An antibody Fv against a PemK/MazF family toxin

The target was a PemK/MazF family toxin from a type II toxin-antitoxin system of Alphaproteobacteria. The site spanned several strands and their adjoining loops, mixing charged and polar residues with hydrophobic ones.

Target sequence: MPTFKAGDIVRVPFPYTDRNTRQHRPALVVSDGAIGDNGDLLWVLMITSAENKRWAGDVSIPLHEEAGLPVASVIRPVKVATIEVLHADRLGQVTPAILENVRREIRTVLKK

Starting Fv: VH: QITLKESGPTLVKPTQTLTLTCSFSGFSLSTSGLGVGWIRQPPGKALEWLALIGRKNSLIHTTSLKTRLTISKDTSKNQVVLTMTNMDPVDTATYYCARAVLDEEKDDITLDIWGQGTTVTVSS VL: ELVLTQPPSVSAAPGQKVTISCSGSSSKDFIDPVSWYQQLPGTAPKLLIYDDSKRASGIPDRFSGSKSGTSATLGITGLQTGDEADYYCGTGRLLIGYGVFGGGTELTVL

The prefixes H: and L: mark the binder's heavy and light chains, and residues without a prefix belong to the target. Numbering is sequential along each chain. All structures and binding changes were computed, not measured. Each trial made one mutation in the parent, the best design up to that point, and was compared with it.

Trial 1 tested L:I31D on the target, and a large improvement in binding was predicted. In CDR-L1, the isoleucine had rested against R22 and Q23. The aspartate lay against Q23 and H24 and hydrogen-bonded to both the backbone and the side chain of H24. This polar stretch probably suited a short hydrogen-bond acceptor better than a hydrocarbon. The variant became the parent.

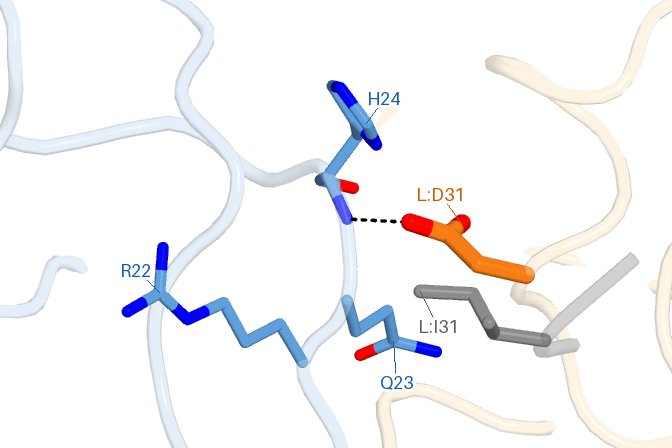
L:I31D beside R22, Q23 and H24, with the old side chain gray, the new one orange and target residues blue. Here and below, any dashes link polar atoms that lie close in one sampled model; some don't hold up in repeat predictions, and the text doesn't count them.

With L:D31T in trial 2, the modelled complex seemed more loosely bound. Threonine hydrogen-bonded to the R22 backbone but gave up the aspartate's contacts with Q23 and H24. A hydroxyl was apparently a poor substitute for the carboxylate, even with a salt bridge gained between H:K106 and D18. The parent kept L:D31.

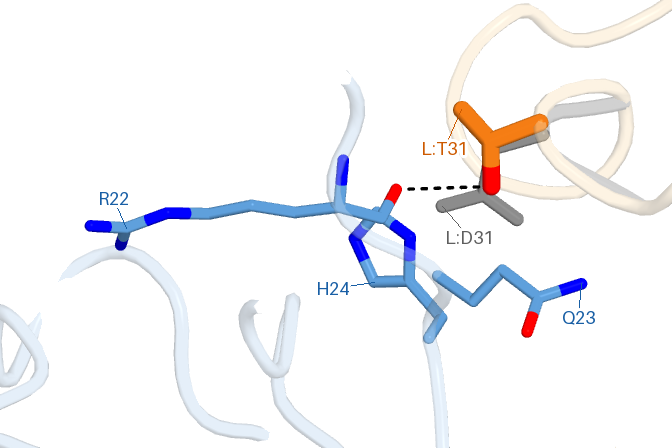
L:D31T with target residues R22, Q23 and H24.

Trial 3 checked L:D32I in silico, and it looked like a downgrade. This CDR-L1 aspartate had only grazed Q23, and the isoleucine made no lasting contact with the target. The contacts did not explain the loss, and the mutation was dropped.

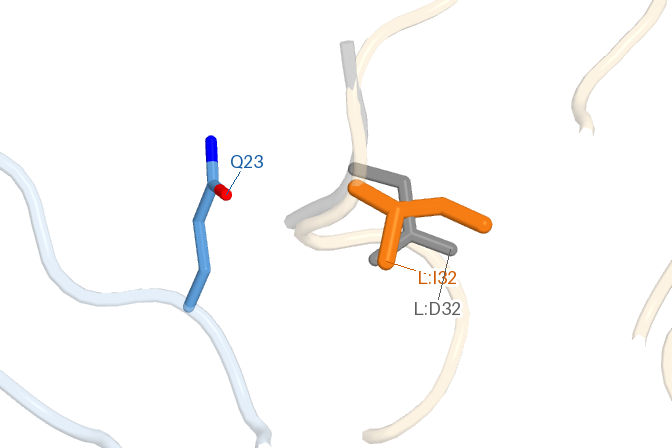
L:D32I with target residue Q23.

In trial 4, H:G54F was expected to leave binding about as it was. The CDR-H2 glycine had scarcely reached E51, whereas the phenylalanine packed against it. Nearby, H:S32 gained a hydrogen bond to the E51 backbone, but H:G33 lost its own and H:R55 lost one to the A50 backbone. Gains and losses may have cancelled, and the parent was retained.

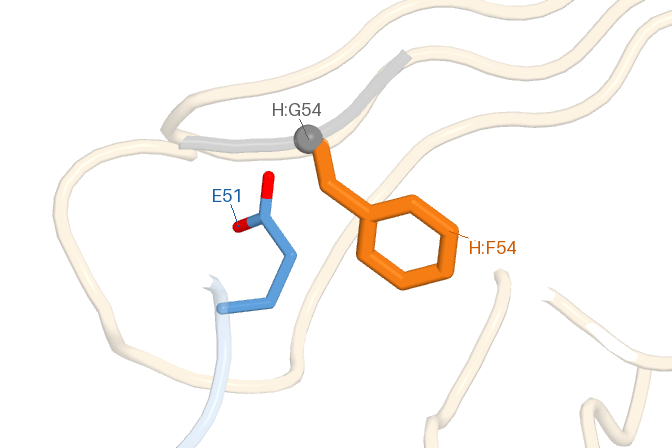
H:G54F with target residue E51.

The predicted outcome of H:D107L in trial 5 was a greatly destabilized complex. The CDR-H3 aspartate had been in only marginal contact with Q23 and R25, and the leucine could not be placed reliably. Removing a negative charge near R25 may have mattered, though the contacts could not establish this. The aspartate stayed.

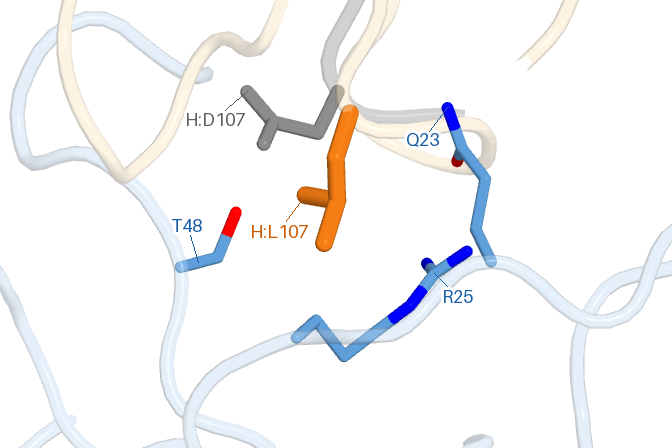
H:D107L with target residues Q23, R25 and T48.

Trial 6 tested L:L95F on the target, and binding was predicted to be impaired. The CDR-L3 leucine had sat against P26, T48 and S49. Phenylalanine kept those contacts and reached V71, but L:R93 lost its hold on Q23 and the H24 backbone, and L:L94 came away from E51. The larger ring may have displaced its own loop, outweighing contacts gained by the heavy chain. It was not kept.

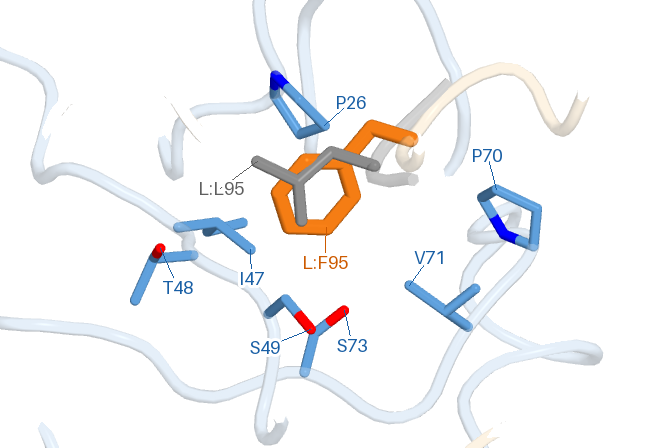
L:L95F with target residues including P26, T48, S49 and V71.

With L:I96F in trial 7, the modelled complex seemed more tightly bound. This CDR-L3 isoleucine had only brushed R11, P26 and P70, while phenylalanine packed against R11, H24, R25 and P26. A flat aromatic ring can lie along arginine, histidine and proline side chains, and here it probably filled space the isoleucine had left open. The mutation joined L:I31D in the parent.

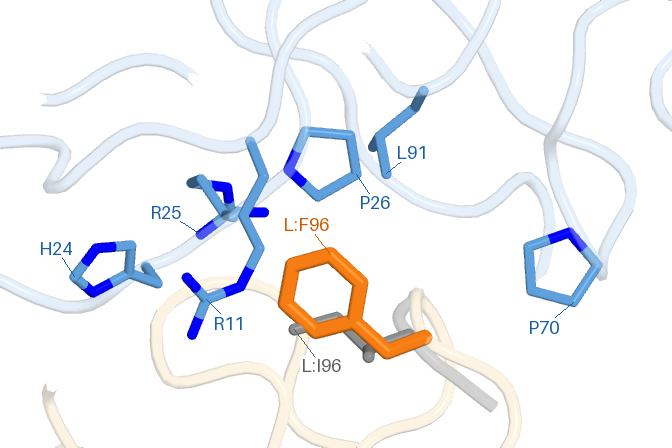
L:I96F with target residues including R11, H24, R25 and P26.

Trial 8 checked H:K56D in silico, and it looked like a severe downgrade. In CDR-H2, the lysine had leaned on A50 and hydrogen-bonded to E51 through its own backbone. Aspartate preserved that bond but lost the A50 contact and brought a negative charge close to E51. Repulsion between the carboxylates was a likely cause, and the lysine was retained.

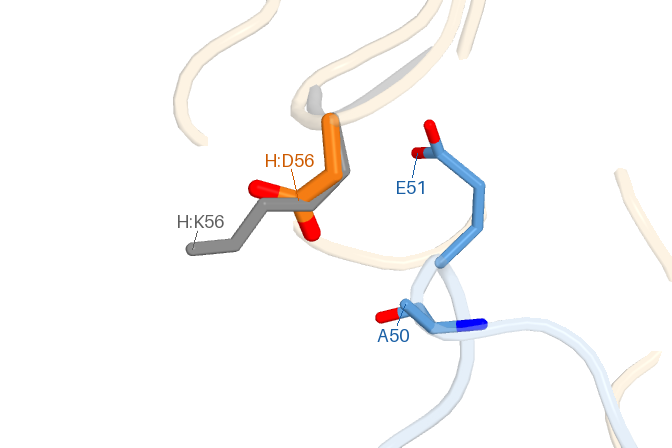
H:K56D with target residues A50 and E51.

In trial 9, H:L59Y was expected to weaken binding greatly. The CDR-H2 leucine had made no consistent target contact. Tyrosine reached V71, but H:N57 lost its own contact there, and H:S32 and H:G33 lost theirs with N52 and E51, respectively. The bulky ring may have crowded out better-placed neighbours. The parent was unchanged.

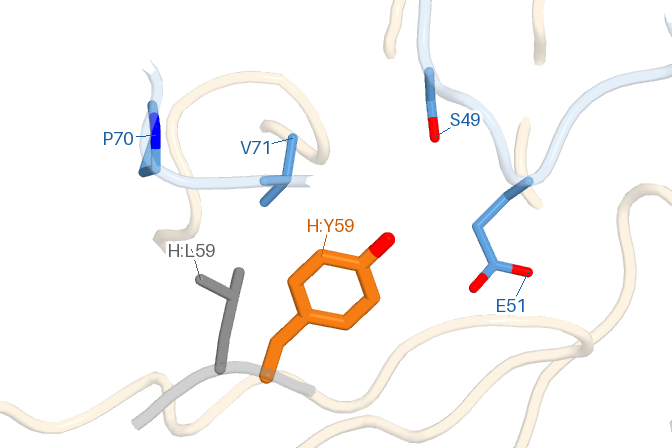
H:L59Y with target residues S49, E51, P70 and V71.

The computed outcome of L:D31H in trial 10 was a less stable complex. Histidine settled against R22, abandoning the packing with Q23 and H24 and the hydrogen bonds to H24. As with threonine, contact with R22 seemed unable to compensate, so L:D31 remained.

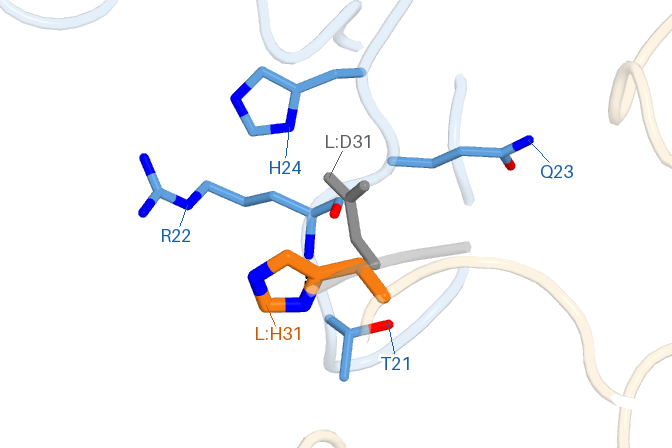
L:D31H with target residues T21, R22, Q23 and H24.

Trial 11 tested H:G54L on the target, and binding was predicted to improve. Leucine packed against E51, which the glycine had hardly touched. H:G33 and H:R55 lost hydrogen bonds to the E51 backbone, but H:E104 gained a backbone hydrogen bond to N52, and H:D107 gained a salt bridge with R25 and a hydrogen bond to T48. Phenylalanine had also reached E51, in an earlier parent and without benefit, so the advantage may have come from leucine's shape and the closer engagement of CDR-H3. The mutation was carried forward.

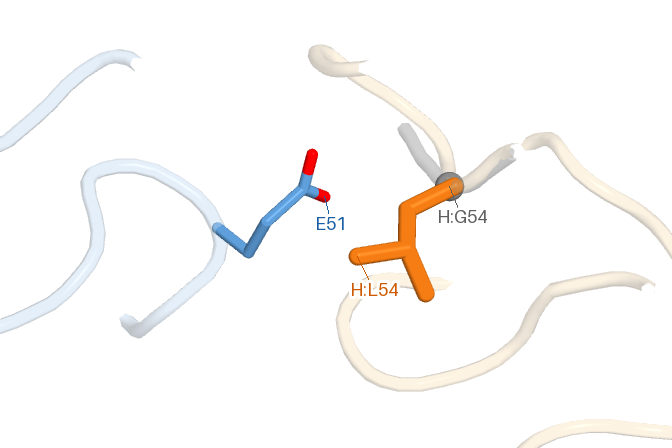
H:G54L with target residue E51.

With H:D107I in trial 12, the modelled complex seemed far more loosely bound. In this parent, the aspartate formed a salt bridge with R25 and hydrogen bonds to T48, N52 and the S49 backbone. Isoleucine could supply none of these and merely skimmed Q23, R25 and T48, while H:E104 also lost contact with N52. Together with the leucine result at this position, this suggested a need for a polar, probably acidic, side chain. The mutation was discarded.

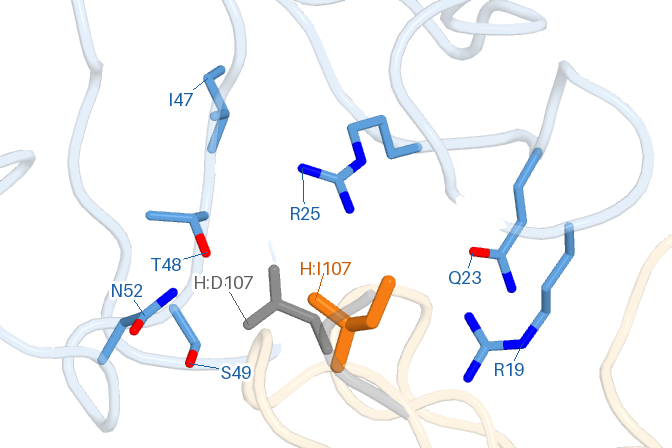
H:D107I with target residues including R25, T48, S49 and N52.

Trial 13 checked L:P33D in silico, and it looked like a wash. The CDR-L1 proline had rested on Q23, and the aspartate hydrogen-bonded to it instead. H:D108 also gained a hydrogen bond to Q23, while H:D107 lost its packing against T48. The exchange appeared roughly even, and the proline stayed.

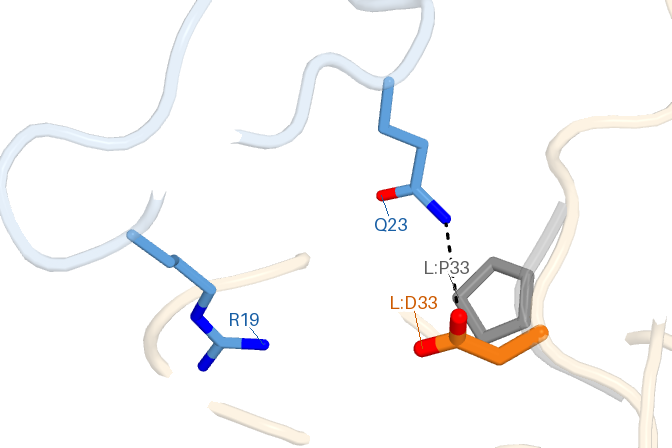
L:P33D with target residues R19 and Q23.

In trial 14, H:L59H was expected to leave binding essentially unchanged. Leucine had lightly touched P70, and histidine touched V71 just as lightly. H:S58 gained hydrogen bonds to E51 as H:N57 lost interactions with E51, V71 and A72, so one neighbour may have compensated for the other. The parent was retained.

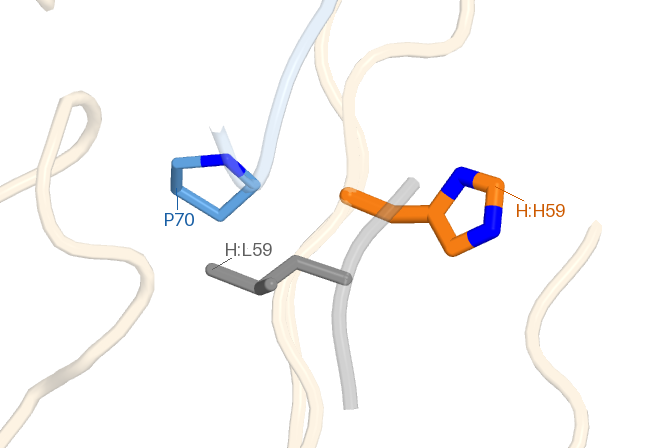
H:L59H with target residue P70.

The best design overall came from trial 11 and carried L:I31D, L:I96F and H:G54L. It was predicted to bind far better than the starting Fv, and its interface was modelled with confidence.

Final Fv: VH: QITLKESGPTLVKPTQTLTLTCSFSGFSLSTSGLGVGWIRQPPGKALEWLALILRKNSLIHTTSLKTRLTISKDTSKNQVVLTMTNMDPVDTATYYCARAVLDEEKDDITLDIWGQGTTVTVSS VL: ELVLTQPPSVSAAPGQKVTISCSGSSSKDFDDPVSWYQQLPGTAPKLLIYDDSKRASGIPDRFSGSKSGTSATLGITGLQTGDEADYYCGTGRLLFGYGVFGGGTELTVL

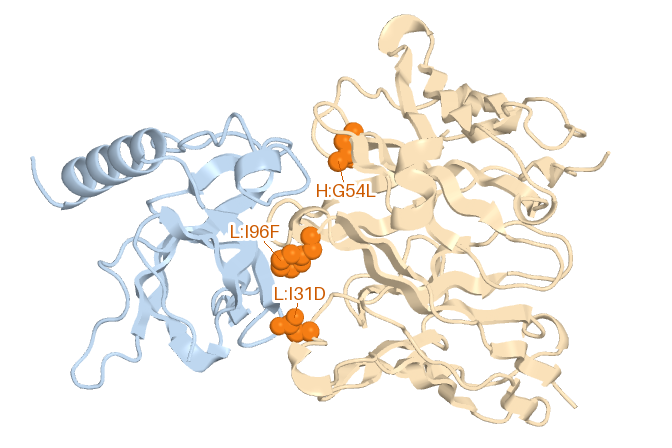
The whole final complex, with the target pale blue, the binder pale orange and side chains that differ from the start as orange spheres.

Against this target, the predictions favored aspartate at L:31, hydrogen-bonding to H24, and at H:107, pairing with R25 and bonding to T48, S49 and N52. They favored an aromatic ring at L:96 against R11 and H24 through P26, but leucine at L:95 against P26, T48 and S49 and at H:54 against E51. H:R55, H:K56 and H:N57 also held E51 through backbone hydrogen bonds. L:33 tolerated aspartate and H:59 tolerated histidine, neither with a gain. The predictions disfavored hydrophobic replacements at H:107 and L:32, isoleucine, threonine or histidine at L:31, and a negative charge at H:56 beside E51. They also disfavored phenylalanine at L:95 and tyrosine at H:59, where reaching V71 came with the loss of neighbouring contacts.